# Fitting a two-helix minibinder to a phasin domain

Let's begin with a tryptophan. It sits on a helix of our target, a phasin domain-containing protein from Gammaproteobacteria, and its broad ring marks one end of a long hydrophobic surface edged with charged side chains. Against that surface lies a 65-residue minibinder with two helices. Every structure and binding effect we discuss is computed, and none is measured.

Here is the target: MPTFRPPDIDPTLTQEAQQVVNQASAQMDAWLTDSFAQLEREFEQGLETLKQQLETEKQAFIDEEKRRSEQLLSQLQQVKSASQYLTPMDPDQEQVIKQLANITEQAQQDLIAKQERWQNFGSKVVNIAHAGLKTLIKGAL

And here is the starting binder: DFEITYNLIKRIIDLTFDAVKLTKDFKKERKKVGKEDKKKLKEDYKKELYEIVIEVDDTTEKLSQ

This is the structural model for those sequences.
């Protein structure tokens, strides 16, 4: 069963932050100019988008769990209805058992796909945060 | 499981917003102070920014687990 695997930590982020602490302040005009102001606004807008996307992903997760639960219940009710008129020797009993196995396998595949979606979003957030923080750190040097 | 992952992702976003706000506040305060105070203000800003980066790094590592 696959596990959640978010992206690795950007090793240069900590090193660049340490350089900010250790280095004497240099000329700051360029990174505090209009071009840094533009990058800062774009970064803040990107963070607001990520915040909205996080809530959208949370709601999508809730909606998918509800939809999947309803689908599973409906599938199990169909199997129950199909099986209540069968005898143990009926060849259709094998079909009912296969249908139950398929429902179980589909539930496992849905869980895997959901975990991959969260991992992909987590990777996006980390990458954007690290890139933006690197920009802020470079400006502080 | 998903709640933990959601909280960690949200924390990274919130910490990164804190870094942007810290930078905006630094730029506003820098305009108000004299030359010698600007040096101290910048050093304080750098230390606070470094602390935020450490928290982002720690939170990212928790996501990797």
């Amino acid at each position: 069963m696959p596990t959640f695997r978010p992206p690795d930590i950007d090793p240069t982020l900590t090193q660049e932050a340490q350089q900010v602490v250790n280095q004497a302040s240099a000329q700051m005009d360029a990174w505090l100019t209009d071009s840094f102001a533009q990058l800062e606004r774009e970064f803040e807008q990107g963070l607001e988008t990520l915040k909205q996307q996080l809530e959208t992903e949370k709601q999508a997760f809730i909606d998918e769990e509800k939809r999947r639960s309803e689908q599973l219940l409906s599938q199990l009710q169909q199997v129950k209805s199909a099986s209540q008129y069968l005898t143990p020797m009926d060849p259709d009993q094998e079909q009912v058992i296969k249908q139950l196995a398929n429902i179980t396998e589909q539930a496992q595949q849905d869980l895997i796909a959901k975990q991959e979606r969260w991992q992909n979003f987590g990777s996006k957030v980390v990458n954007i945060a690290h890139a933006g923080l690197k920009t802020l750190i470079k400006g502080a040097l | 499981d998903f709640e933990i992952t959601y909280n960690l992702i949200k924390r990274i976003i919130d910490l990164t917003f804190d870094a942007v706000k810290l930078t905006k506040d630094f730029k506003k305060e820098r305009k108000k102070v004299g030359k010698e105070d600007k040096k101290k203000l910048k050093e304080d800003y750098k230390k606070e920014l470094y602390e935020i980066v450490i928290e982002v790094d720690d939170t990212t590592e928790k996501l990797s687990q």

A script chooses the substitutions. Each mutant is made from the best design so far, the incumbent, and compared with it.

## Around the target's tryptophan

We start with Ile9→Val and Thr60→Phe. The binder's Ile9, on its first helix, nestles among target Leu54, Trp118, Phe121, Gly122 and Val125. Its Thr60, on the second, meets the target's own Ile9 and Val126.

Predicted binding with this pair worsens sharply, and the mutant cannot be placed reliably. Valine may leave a gap, or phenylalanine may crowd its neighbours; we cannot separate the two.

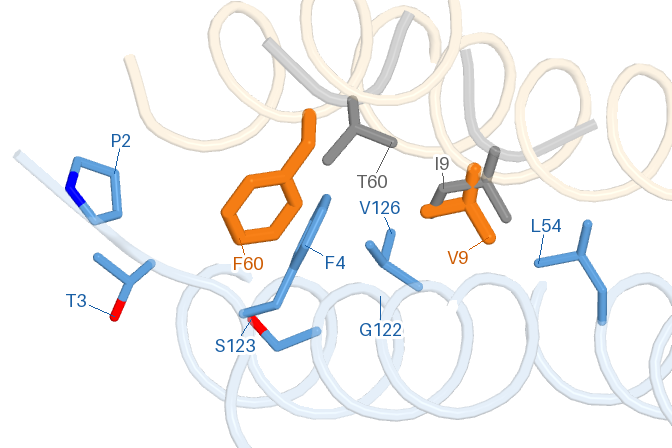
Ile9→Val and Thr60→Phe near target Leu54, Gly122 and Val126, with old side chains gray, new ones orange and target residues blue. Here and below, any dashes link polar atoms that lie close in one sampled model; a bond that most other predictions lack is treated as absent in the text.

Next come Tyr6→Trp and Lys24→Met. Binder Tyr6 lies against target Leu54, Glu55, Lys58 and Trp118, hydrogen bonding to Glu55, while binder Lys24 forms a salt bridge with target Glu44.

With these substitutions, the modelled complex seems far more loosely bound, and its geometry is uncertain. Tryptophan lacks the tyrosine hydroxyl and methionine has no charge, so lost polar pairing is a plausible cause.

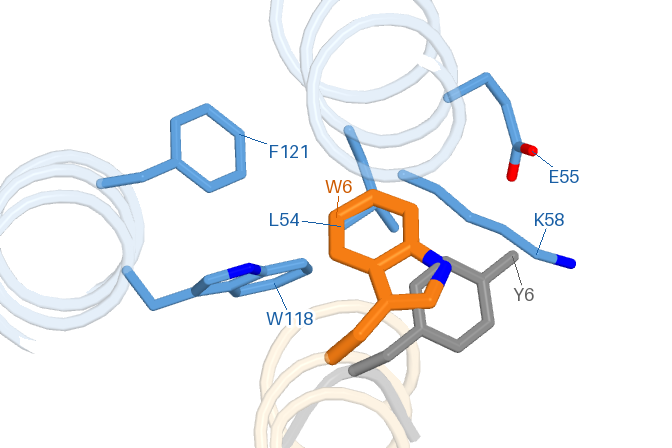
Tyr6→Trp, laid onto the incumbent's pose, beside target Leu54, Glu55, Lys58 and Trp118.

Now take Phe2→Asn and Glu43→Asp. The binder's Phe2 touches target Phe61, Lys114, Gln115 and Trp118, whereas its Glu43 has no consistent partner.

The pair makes predicted binding weaker. Asn2 only grazes target Glu65 and Trp118, and Asp43 stays unengaged. Probably a small polar amide is a poor replacement for a ring among aromatic neighbours.

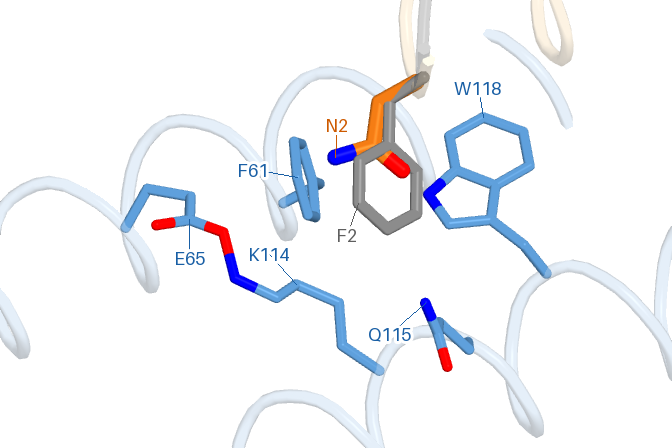
Phe2→Asn with target Phe61, Glu65, Lys114, Gln115 and Trp118.

What about Ile13→Val with Ser64→Ala? Binder Ile13 sits among target Leu50, Lys51, Leu54 and Val125, and binder Ser64 hydrogen bonds to the backbone of target Pro7.

Computed binding falls steeply, leaving no trustworthy arrangement to inspect. Each substitution removes very little, but that may be enough to loosen a hydrophobic cluster or release the end of a helix.

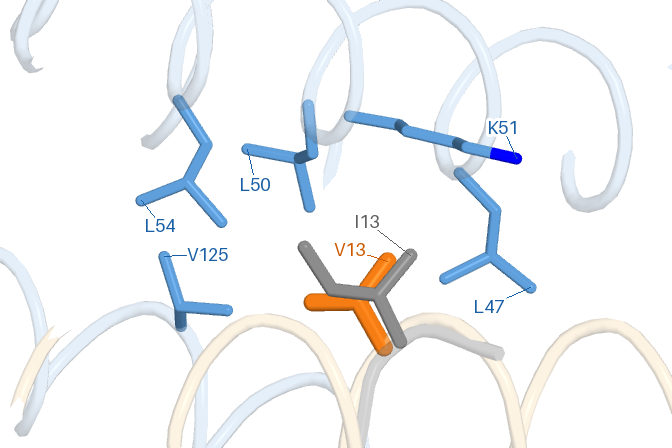
Ile13→Val amid target Leu50, Lys51, Leu54 and Val125.

## The middle of the two helices

Still working from the starting design, we try Lys24→Tyr and Tyr50→Ala. Binder Lys24 pairs with target Glu44. Binder Tyr50 covers target Ala17, Gln18 and Val21, with a hydrogen bond to Gln18.

With both changes, the predicted complex seems much more loosely bound, and no dependable pose emerges. Losing the salt bridge, the tyrosine's broad surface, or both could account for it.

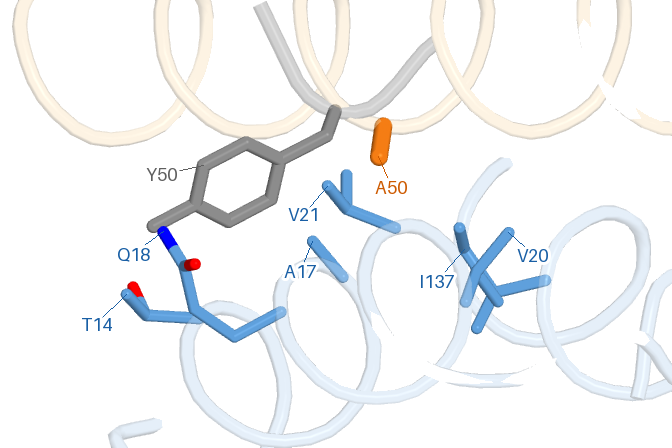
Tyr50→Ala opposite target Ala17, Gln18 and Val21.

Consider Val53→Phe and Glu61→Met. The binder's Val53 rests on target Leu13 and Ala17, and its Glu61 on target Ile9.

These substitutions make predicted binding about the same, so the incumbent stays. Phe53 now reaches target Leu133, Lys134 and Ile137, while Met61 finds no lasting partner. Target Leu136 trades binder Thr23 for binder Leu49. The gains and losses may simply cancel.

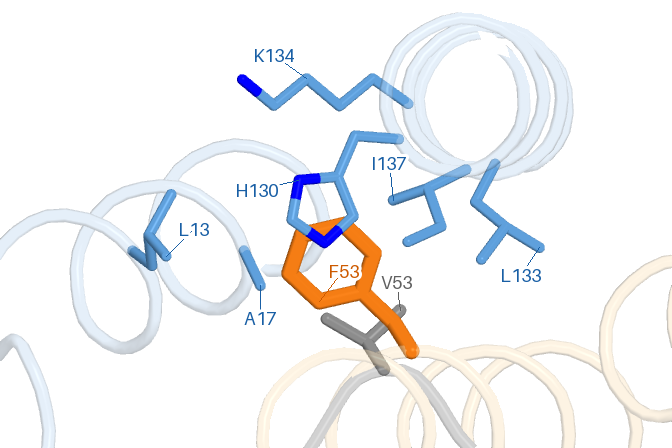
Val53→Phe with target Leu13, Ala17, Leu133, Lys134 and Ile137.

Our next mutant carries Ile12→Trp and Val56→Ile. Binder Ile12 contacts target Val125, and binder Val56 contacts target Leu133.

Binding with this pair is predicted to worsen greatly, and the binder's position becomes unclear. Both side chains grow, the tryptophan considerably, so perhaps the helices can no longer approach closely enough.

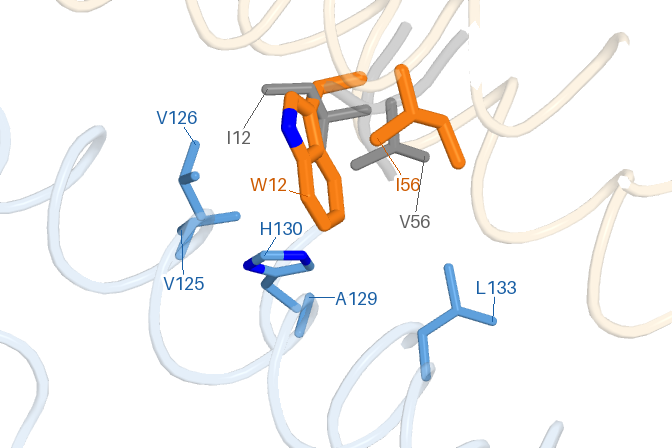
Ile12→Trp and Val56→Ile facing target Val125, Ala129 and Leu133.

Then we have Thr16→Phe and Phe26→Trp. The binder's Thr16 is surrounded by target Phe43, Leu47, Ala129 and Leu133; its Phe26 makes no regular contact.

With these rings, the computed complex seems far more loosely bound and has no reliable structure. A hydrophobic neighbourhood need not have spare room, and phenylalanine may overfill this one, though the tryptophan could also contribute.

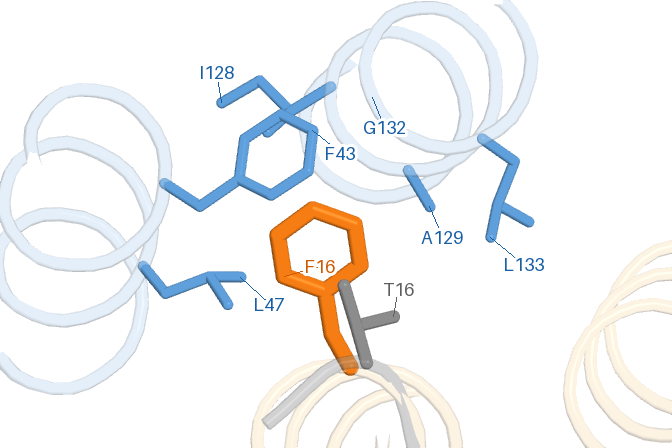
Thr16→Phe among target Phe43, Leu47, Ala129 and Leu133.

## The ends and flank of the interface

Move along the first helix to Lys27→Ile and Arg30→His. Binder Lys27 touches target Leu32 and forms a salt bridge with target Glu40. Binder Arg30 just brushes that leucine.

The pair makes predicted binding stronger, and this mutant becomes the incumbent. Ile27 lies against target Leu32 and Phe36, and His30 contacts target Asp29 with a hydrogen bond. Binder Lys24 takes over the bridge to Glu40, while binder Thr23 and Leu49 pick up target Phe36 and Leu136, respectively. The likely benefit is added hydrophobic contact without leaving the glutamate unpaired, although neither substitution can claim it alone.

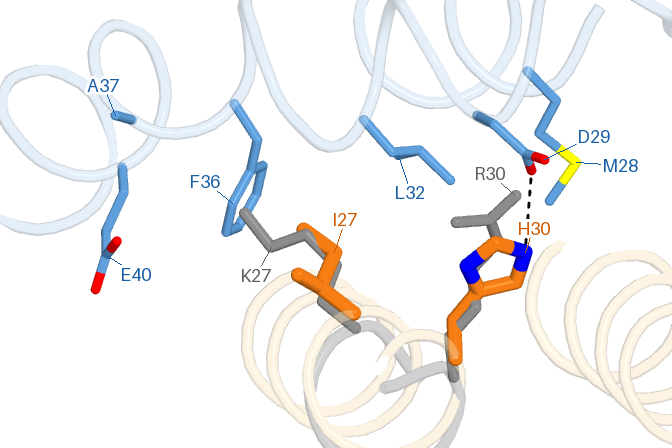
Lys27→Ile and Arg30→His alongside target Asp29, Leu32, Phe36 and Glu40.

On that background come Tyr50→Ser and Leu63→Thr. In this incumbent, binder Tyr50 has no persistent target contact, and binder Leu63 only skims target Gly122 and Val126.

Modelled binding with them deteriorates badly, with no convincing placement. The old contacts don't explain this. Possibly serine and threonine, both modest helix formers, destabilize the binder itself.

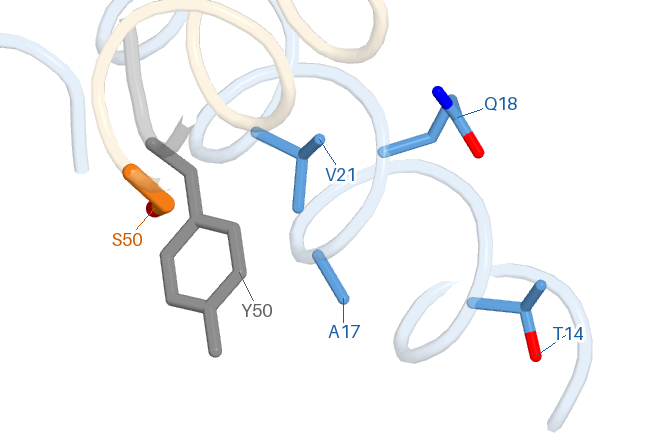
Tyr50→Ser near target Thr14, Ala17, Gln18 and Val21.

Now try Phe2→Ile and Leu49→Phe. Binder Phe2 currently meets target Lys58, Phe61 and Trp118, and binder Leu49 meets target Leu136 and Ile137.

With this exchange, the predicted complex seems much looser, and its contacts cannot be read with confidence. Both positions remain hydrophobic, which suggests that shape matters at one or both.

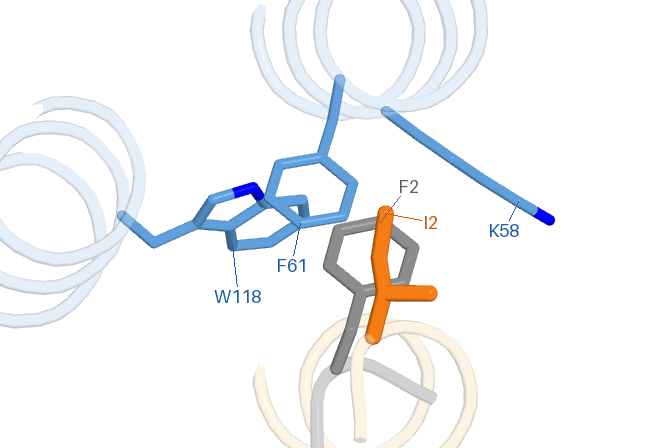
Phe2→Ile next to target Lys58, Phe61 and Trp118.

## Along the target's Leu47 and Leu133

We turn to Phe17→Leu and Glu55→Lys. The binder's Phe17 leans on target Leu47 and Glu48, and its Glu55 has no stable target partner.

Together they make computed binding stronger, and both are carried forward. Leu17 keeps the same neighbours, and Lys55 remains unengaged. Elsewhere, binder Asp14 gains a salt bridge to target Lys51, binder Thr16 touches target Leu133, and binder Asp57 hydrogen bonds to target Thr14. The smaller leucine may let the helices settle, or the charge reversal may suit this acidic target.

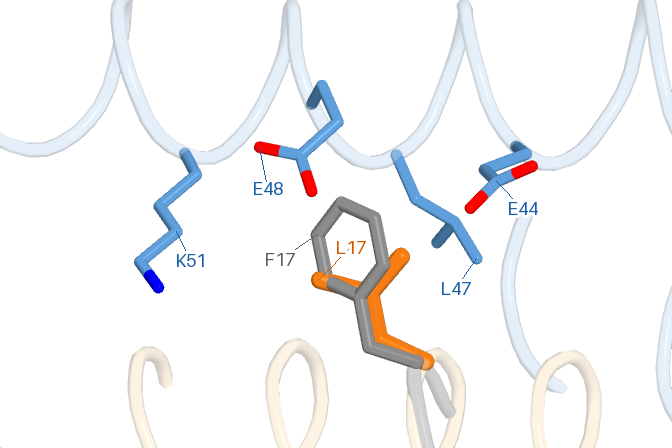
Phe17→Leu beside target Leu47, Glu48 and Lys51.

Next are Lys42→Trp and Asp57→Leu. Binder Lys42 touches target Met28, and binder Asp57 has that hydrogen bond to target Thr14.

Predicted binding with this pair roughly holds, and we keep the incumbent. Trp42 spreads over target Leu32, Phe36 and Ala140, but Leu57 hardly reaches target His130. Binder Val53 gains target Leu133, while binder Phe26 and Ile27 lose target Leu32, and binder Ile54 loses target Thr14. The tryptophan may largely be taking over surface that was already covered.

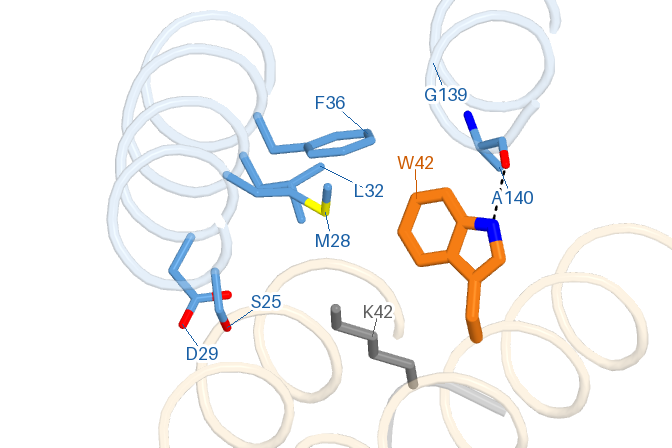
Lys42→Trp with target Met28, Leu32, Phe36 and Ala140.

Suppose we make Phe26→Met and Asp57→Tyr. Binder Phe26 by now rests against target Met28 and Leu32, and binder Asp57 still bonds to target Thr14.

With these, the modelled complex seems more loosely bound. Met26 retains only Leu32, and Tyr57 exchanges the hydrogen bond for contact with target Ile9. Binder Val53 and Glu61 gain target Leu133 and Ile9, respectively. Since the previous mutant tolerates losing that bond, suspicion falls on the missing ring at 26 or the added bulk at 57.

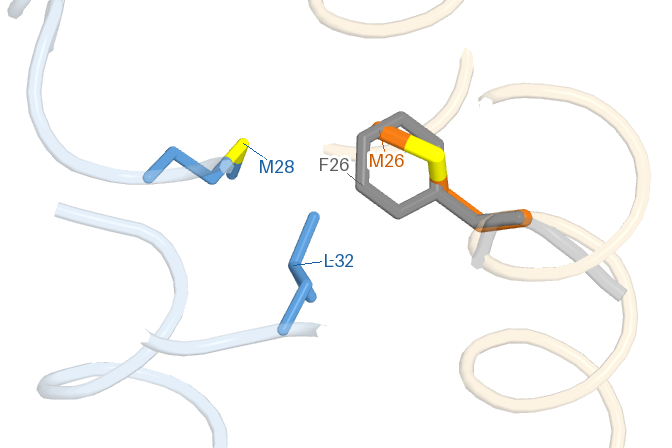
Phe26→Met against target Met28 and Leu32.

Here are Leu49→Val and Val53→Met. Binder Leu49 contacts target Leu136 and Ile137; binder Val53 contacts target Leu13, Ala17 and Ile137.

The substitutions make expected binding weaker. Val49 reaches only Ile137, and Met53 lies on target Leu133 and Ile137. Some contacts appear elsewhere, but others go, including the bridge from binder Lys24 to target Glu40. Valine may be too short at 49, although methionine could also drive the rearrangement.

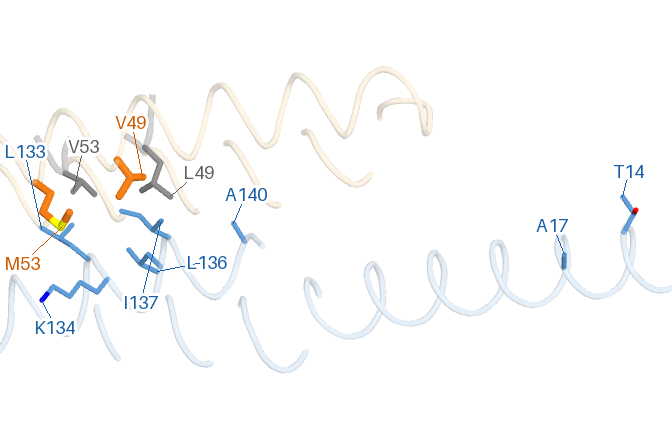
Leu49→Val and Val53→Met near target Ala17, Leu133, Leu136 and Ile137.

Now we pair Thr16→Ser with Glu43→Asp. The binder's Thr16 touches target Phe43, Leu47, Ala129 and Leu133, while its Glu43 still lacks a regular partner.

Predicted binding with this pair improves, giving us a new incumbent. Ser16 touches only Leu47, and Asp43 makes no sustained contact. Binder Thr23, Ile27 and His30 gain target Glu40, Ala37 and Asp29, respectively, while the losses include the bridge from binder Asp14 to target Lys51. The contacts offer no clear explanation. A smaller residue at 16 may let the helix reseat, but Glu43→Asp, seen earlier in a losing mutant, is never tested alone.

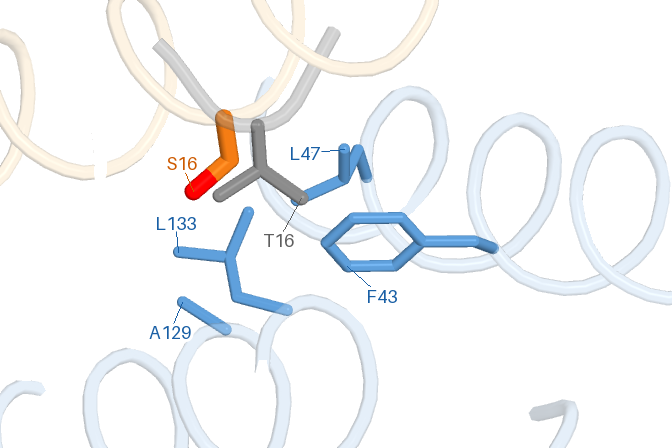
Thr16→Ser among target Phe43, Leu47, Ala129 and Leu133.

Take Thr60→Val and Ser64→Phe. Binder Thr60 sits against target Val126 and His130, hydrogen bonding to the histidine, and binder Ser64 now has no consistent contact.

With these substitutions, the computed complex seems about as tightly bound, so the incumbent remains. Val60 and Phe64 both touch target Val126, and His130 bonds to binder Asp57 instead. That replacement may offset the lost hydroxyl.

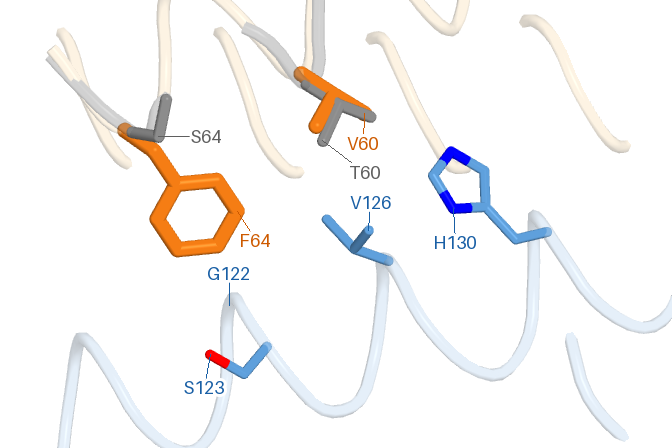
Thr60→Val and Ser64→Phe by target Val126 and His130.

## The whole interface

The best design overall carries Thr16→Ser, Phe17→Leu, Lys27→Ile, Arg30→His, Glu43→Asp and Glu55→Lys. It is predicted to bind far better than the start, with a confidently modelled interface.

Its sequence is: DFEITYNLIKRIIDLSLDAVKLTKDFIKEHKKVGKEDKKKLKDDYKKELYEIVIKVDDTTEKLSQ

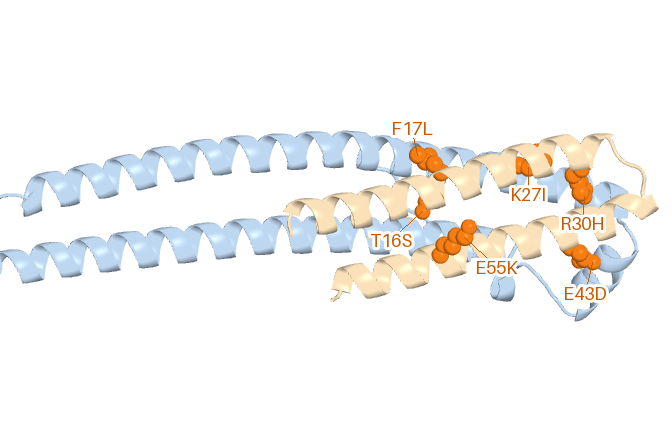
The whole final complex, with the target pale blue, the binder pale orange and side chains that differ from the start as orange spheres.

So what does this target want? Our substitutions come in pairs, so the answer for any one position is an inference. On the binder's first helix, the predictions favor keeping aromatic Phe2 and Tyr6 beside target Trp118, and isoleucines at 9, 12 and 13 around target Val125. They favor a small residue at 16 and leucine at 17 against target Leu47. Farther along, they favor Lys24 paired with target Glu44, hydrophobic Phe26 and Ile27 on target Phe36, and His30 beside target Asp29.

On the second helix, binder Leu49, Tyr50, Val53 and Val56 cover the patch formed by target Leu133, Leu136 and Ile137, with some latitude at 53 and, farther on, at 60. The predictions argue against trimming binder positions 9, 13, 49 or 50, adding large rings at 12, 16 or 49, and giving up the ring at 2 or the positive charge at 24. What they favor is a closely fitted hydrophobic stripe, with polar partners for the acidic residues along its edge.